Substitutions in a minibinder against a Bacteroidota (2Fe-2S)-binding protein

The target is a (2Fe-2S)-binding protein from Bacteroidota, or possibly one domain of it. Its binding site spans loops and short helical stretches and mixes nonpolar, polar and charged side chains.

Target sequence: MPTITFKNKTISCKPGEILRDALHRHKLNVHNGHARILNCRGFGSCGTCAVKILGKVNPHTVKEQIRLSFPPHCQDNGLRLACQVSVTEDIVITKYPGFWGEQVK

Starting minibinder, 79 residues: MLEKFKKYLELAKNLPKYKKKFEESMKEVGDDPLIQGYTERMFAFAVAIDENPDLSIEEIYELLEEENKLGMEIEKELQ

Predicted structure:
């Protein structure tokens, strides 16, 4: 079973499970601050589930490409929307500051 | 945009592909009218994008800009 490491915790998930769903099922919220309530529930339109991923995952979806190219996000920052990511291999994720997770250093 | 909002909210409530997720989300966020209103607007935005594949990039950006503004507006009210 693939594993996800986030905030020094490691969880396992079913192959192909959506990253946002897997994290939330284990009570690990991928959203920052008020975005924990103020989000699109995984539709991929709001951009607040953005994370950096270390490891192999599916290519960006079209919806994801559009949202990550629109402010406050920037396509060059290498982020992924957790609701658009299918987990098939072990990954490590990082959540940056900001309502959208957009403050990449 | 107000009339389109009502249309897409009705689709979210009634189309099988959205209905279950809409109902679960509204139950999860509880009874705060501010948060309920936000959640309904987010569903309407999401449905508008998904159900209109012919939207131009400019039209999509207008929806995303409204979505950004709504999020920031509601966040201020929660402080």
């Amino acid at each position: 079973m693939p594993t996800i490491t986030f905030k020094n915790k490691t969880i396992s998930c079913k192959p192909g499970e959506i990253l946002r769903d897997a994290l939330h099922r284990h009570k690990l919220n991928v959203h920052n601050g008020h975005a924990r309530i103020l989000n699109c529930r995984g539709f991929g339109s709001c951009g607040t589930c953005a994370v950096k991923i270390l490891g192999k995952v599916n290519p960006h979806t079209v919806k994801e490409q559009i949202r990550l190219s629109f402010p406050p996000h920037c396509q060059d920052n290498g982020l992924r929307l957790a609701c658009q990511v299918s987990v098939t291999e072990d990954i490590v994720i990082t959540k940056y500051p900001g309502f959208w997770g957009e403050q990449v250093k | 945009m107000l009339e389109k909002f009502k249309k897409y909210l009705e689709l979210a409530k009634n189309l099988p592909k959205y209905k279950k997720k809409f109902e679960e989300s509204m139950k999860e966020v509880g009874d705060d009218p501010l948060i309920q209103g936000y959640t309904e607007r987010m569903f309407a935005f999401a449905v508008a994008i998904d159900e209109n594949p012919d939207l131009s990039i400019e039209e999509i950006y207008e929806l995303l800009e409204e979505e950004n503004k709504l999020g920031m507006e509601i966040e201020k009210e929660l402080q």

All structures and effects on binding are computational judgments of a modelled interface, not measurements. Each candidate is made from, and compared with, the best design so far, called the parent.

The first candidate carries K21D in helix 2, where Lys21 lies against target Arg41 and Phe43 and hydrogen-bonds to the Arg41 backbone. Predicted binding deteriorates sharply, and the starting design remains the parent. The variant cannot be placed reliably, so no contacts explain the loss.

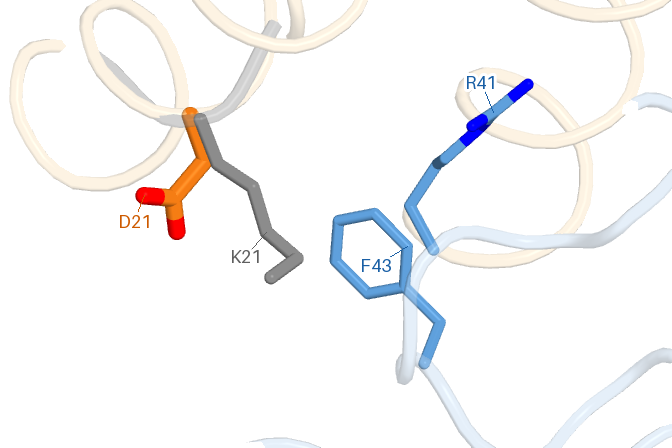
K21D overlaid on the parent's pose, with the old side chain gray, the new one orange, and target Arg41 and Phe43 blue. Only one of the repeated predictions is pictured each time, with dashes for its possible hydrogen bonds; the text counts only contacts that most of the models share.

E67S and N68T come together in helix 4. Binder Glu67 hydrogen-bonds to target Ser45 and the Cys46 backbone, while Asn68 bonds to target Arg67 and the Pro71 backbone and touches Trp100. The prediction is a much worse binder, which is discarded. Its pose is uncertain; disrupted hydrogen bonding is plausible, but neither substitution can be singled out.

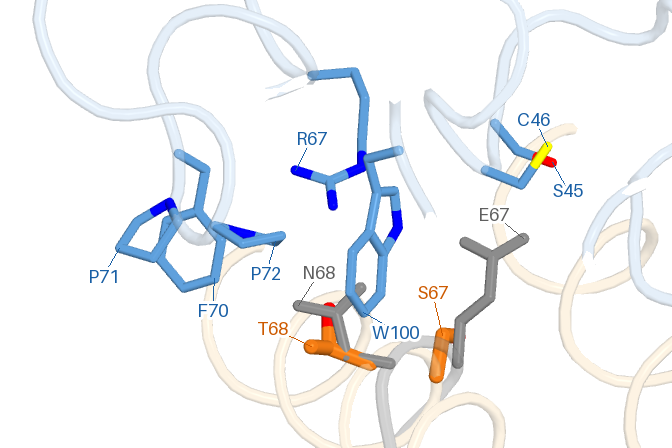
E67S and N68T with target Ser45, Cys46, Arg67, Pro71 and Trp100.

N68F alone replaces the asparagine that bonds to target Arg67 and Pro71. The modelled interface binds far worse, and the parent stays. No dependable pose emerges, but a bulky ring unable to form those bonds may fit poorly here.

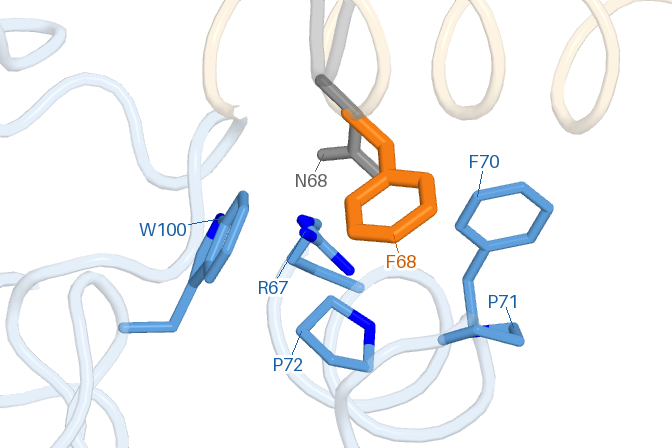
N68F with target Arg67, Phe70, Pro71, Pro72 and Trp100.

I35A shortens a helix 3 residue touching target Ile37, and E75D a helix 4 residue that hydrogen-bonds to target His34 and meets Phe99. This variant is expected to bind more tightly and becomes the parent. Ala35 grazes target Leu38, while Asp75 rests against target Phe99 and Trp100, near the like-charged Glu102. Elsewhere, binder Ser25 gains a hydrogen bond to target Arg41, while bonds to the target backbone at Leu38 and Cys46 disappear. The benefit may reflect a resettled interface and cannot be assigned to either substitution.

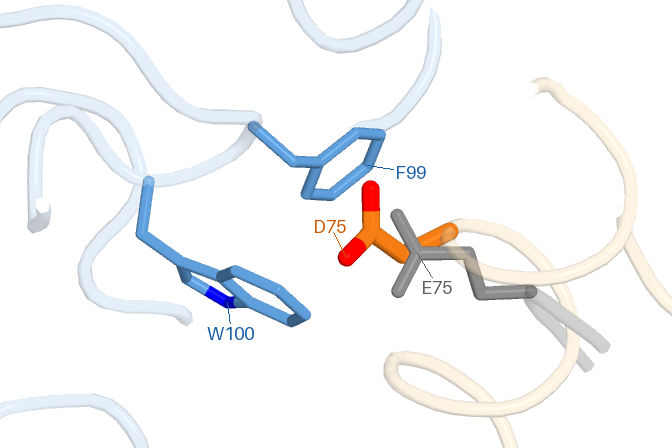
E75D with target Phe99 and Trp100, the earlier binder overlaid on the variant's pose.

K21D is next made in this parent, where Lys21 still contacts target Arg41 and Phe43. It amounts to a predicted gain for binding and is carried forward. Asp21 keeps both neighbours and forms a salt bridge with Arg41, as does binder Glu24. An acid plausibly complements the arginine, but the earlier loss with the same substitution suggests that this depends on the background supplied by I35A and E75D.

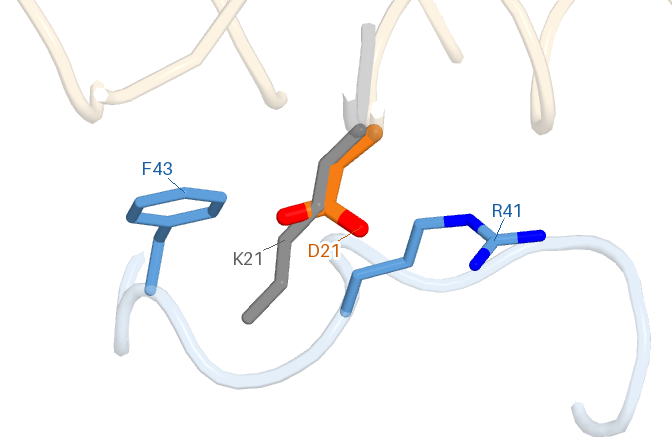
K21D with target Arg41 and Phe43.

I74P replaces a helix 4 isoleucine lying against target Leu38. Computed binding deteriorates greatly, and the substitution is dropped. The pose is unresolved; proline, lacking a backbone amide hydrogen, probably disturbs the helix.

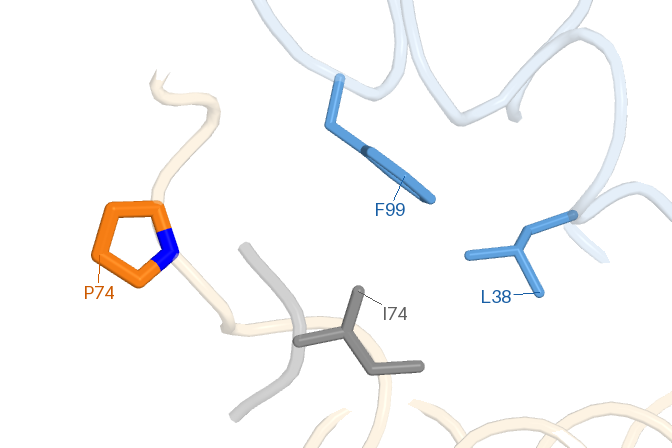
I74P overlaid on the parent's pose, with target Leu38 and Phe99.

L64V and L78V shorten helix 4 leucines, the former touching target Arg67 and Phe70, the latter target His34 and Phe99. The result is a far worse predicted binder, leaving the parent unchanged. Val64 retains only Phe70 and Val78 only His34. Shorter reach or valine's lower helix propensity could be responsible, at either position.

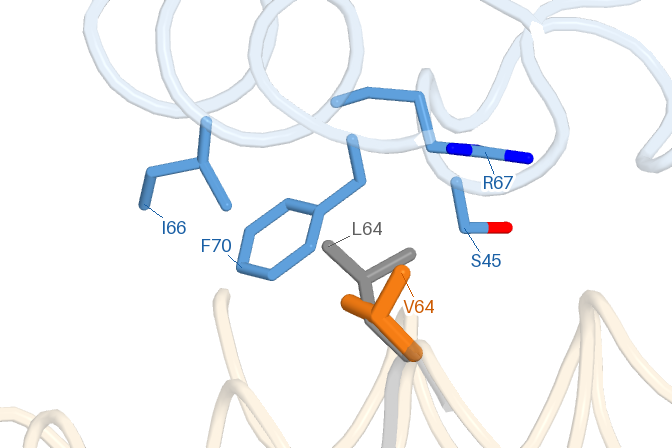
L64V with target Ser45, Ile66, Arg67 and Phe70.

F45T removes a helix 3 ring that contacts target Ser45. The modelled interface binds about as well as before, and the parent is retained. Thr45 still meets that serine, suggesting that the ring is dispensable.

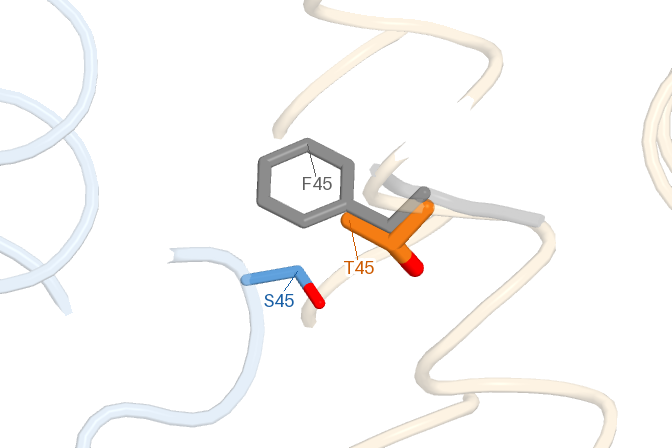
F45T with target Ser45.

E67K reverses the charge of binder Glu67, which in this parent forms a salt bridge with target Arg67. The variant is expected to bind much less tightly and is set aside. Its placement is unreliable, but exchanging attraction to the arginine for repulsion is a likely cause.

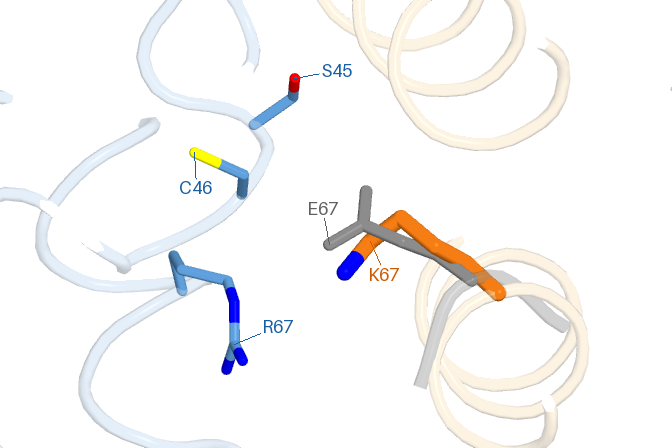
E67K with target Ser45, Cys46 and Arg67.

A35F enlarges the alanine that grazes target Leu38, while L78S replaces the leucine beside target His34 and Phe99. The pair appears roughly neutral for predicted binding and is not adopted. Phe35 lies against Leu38, and Ser78 hydrogen-bonds to His34. Both may be tolerated, or their effects may cancel.

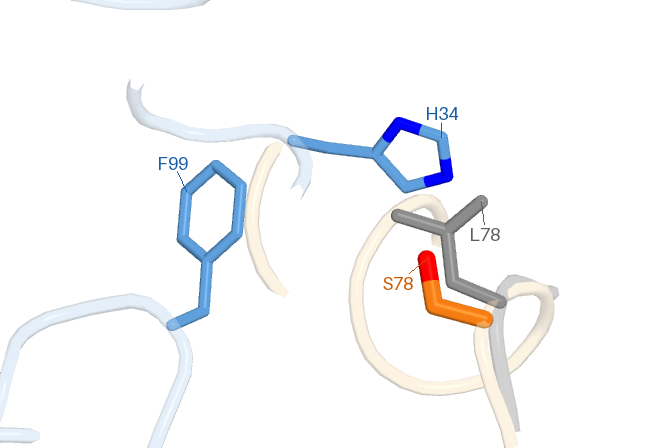
L78S with target His34 and Phe99.

F43I alters the binder's Phe43 in helix 3, which contacts Cys40 and Phe43 of the target. Predicted binding falls steeply, so the phenylalanine stays. There is no trustworthy pose, though a branched aliphatic side chain may cover this loop less well than a flat ring.

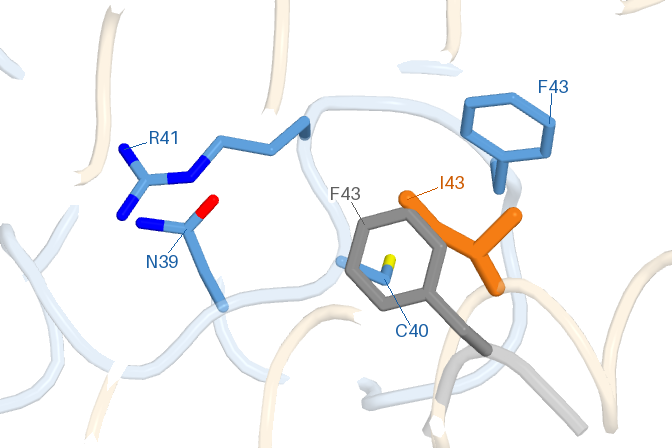
F43I with target Asn39, Cys40, Arg41 and Phe43.

T39Y changes a helix 3 threonine in marginal contact with target Leu38, and L78T the leucine against target His34 and Phe99. The computed outcome is a much worse binder, which is not kept. Tyr39 meets Leu38 and bonds to the target's Ile37 backbone, while Thr78 keeps only His34. Binder Asp21 loses its backbone hydrogen bond with target Arg41, and binder Phe43 loses target Cys40. The tyrosine may displace neighbouring contacts, although its effect is not isolated.

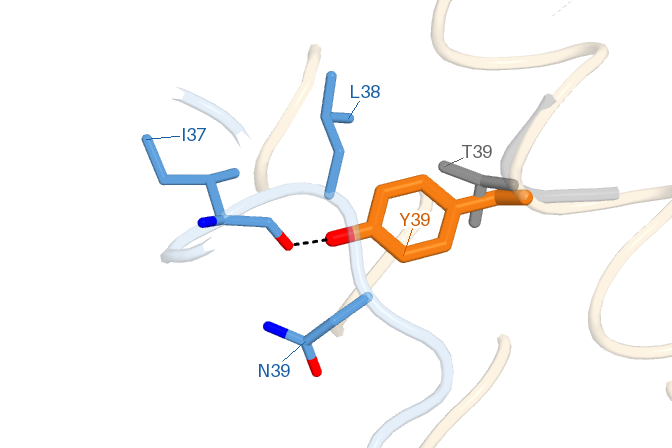
T39Y with target Ile37, Leu38 and Asn39.

N68T now appears alone, in a parent whose Asn68 touches target Phe70 and Pro71. The interface is predicted to bind better, and this candidate becomes the parent. Thr68 hydrogen-bonds to target Arg67 and the Pro71 backbone, and binder Met72 gains contact with Pro71. Threonine may hold these bonds more favorably, but asparagine forms them in several other candidates, so the explanation is incomplete. The earlier loss with E67S and N68T could reflect E67S or the different background.

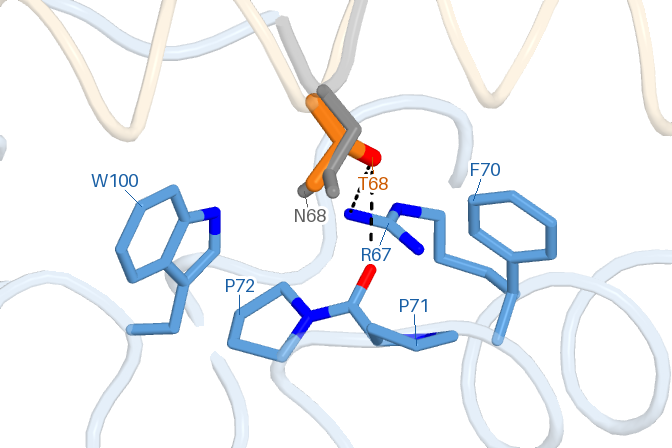
N68T with target Arg67, Phe70, Pro71, Pro72 and Trp100.

M42T and F43Y are adjacent in helix 3. Binder Met42 contacts target Asn39, Cys40 and Cys46 and has a backbone hydrogen bond with Ser45; binder Phe43 meets target Cys40, Arg41 and Phe43. The variant is expected to bind less tightly than the parent and is dropped. Thr42 keeps the backbone bond and Cys46, while Tyr43 touches only target Phe43. Reduced coverage of the loop probably explains their joint cost.

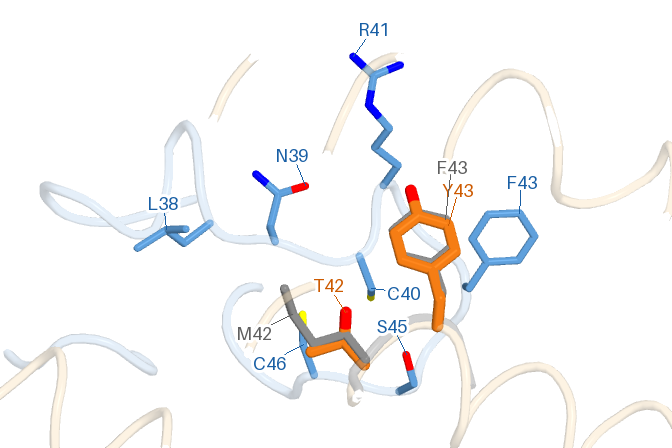
M42T and F43Y with target Asn39, Cys40, Arg41, Phe43, Ser45 and Cys46.

Y61F removes the hydroxyl from a helix 4 tyrosine resting on target Phe70. It makes little difference to predicted binding, and the parent stands. Phe61 preserves the contact, which apparently needs no hydroxyl.

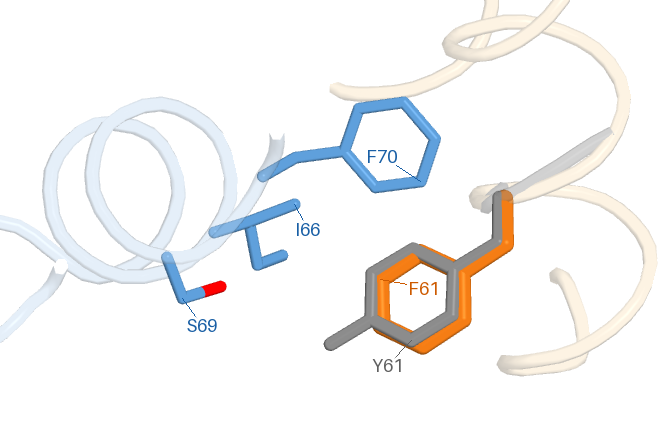
Y61F with target Ile66, Ser69 and Phe70.

I60L and E67M alter helix 4, where Ile60 contacts target Ile66 and Glu67 pairs with target Arg67. Modelled binding deteriorates, and neither is retained. Leu60 only brushes Ile66, and Met67 scarcely reaches target Ser45, Cys46 and Arg67. The salt bridge and binder Thr68's hydrogen bonds vanish, probably outweighing new contacts with target Ser69, Phe70 and Trp100, though each substitution's share is unknown.

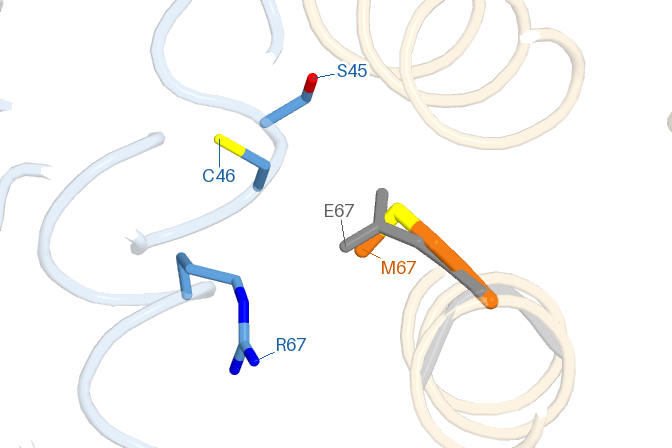
E67M with target Ser45, Cys46 and Arg67.

The best design overall carries K21D, I35A, N68T and E75D. Its interface is modelled with confidence, and its predicted binding is far better than that of the starting design.

Final sequence: MLEKFKKYLELAKNLPKYKKDFEESMKEVGDDPLAQGYTERMFAFAVAIDENPDLSIEEIYELLEEETKLGMEIDKELQ

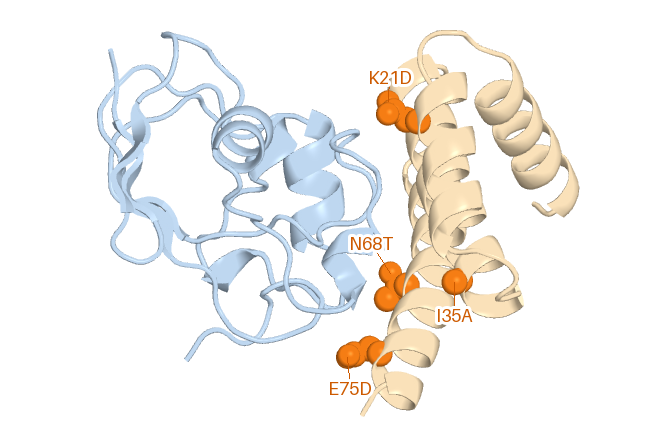
The final complex, with the target pale blue, the binder pale orange, and side chains that differ from the start as orange spheres.

The predictions favor a binder that offers acids to the target's arginines and nonpolar side chains to the surfaces around them. Binder Asp21, Glu24 and Glu28 surround target Arg41, although Asp21 helps only once Ala35 and Asp75 are present. At target Arg67, the preferred arrangement is glutamate at binder position 67 beside a small hydrogen-bonding residue at 68, with threonine the best of those tried. Binder Met42 and Phe43 cover the target loop around Cys40, while binder Leu64 and an aromatic ring at 61 meet target Phe70.

The binder's ring at 45 and hydroxyl at 61 appear optional. The predictions disfavor lysine at 67, phenylalanine at 68, isoleucine at 43 and proline at 74. They also disfavor E67S with N68T, L64V with L78V, T39Y with L78T, M42T with F43Y, and I60L with E67M, although those verdicts apply only to the pairs.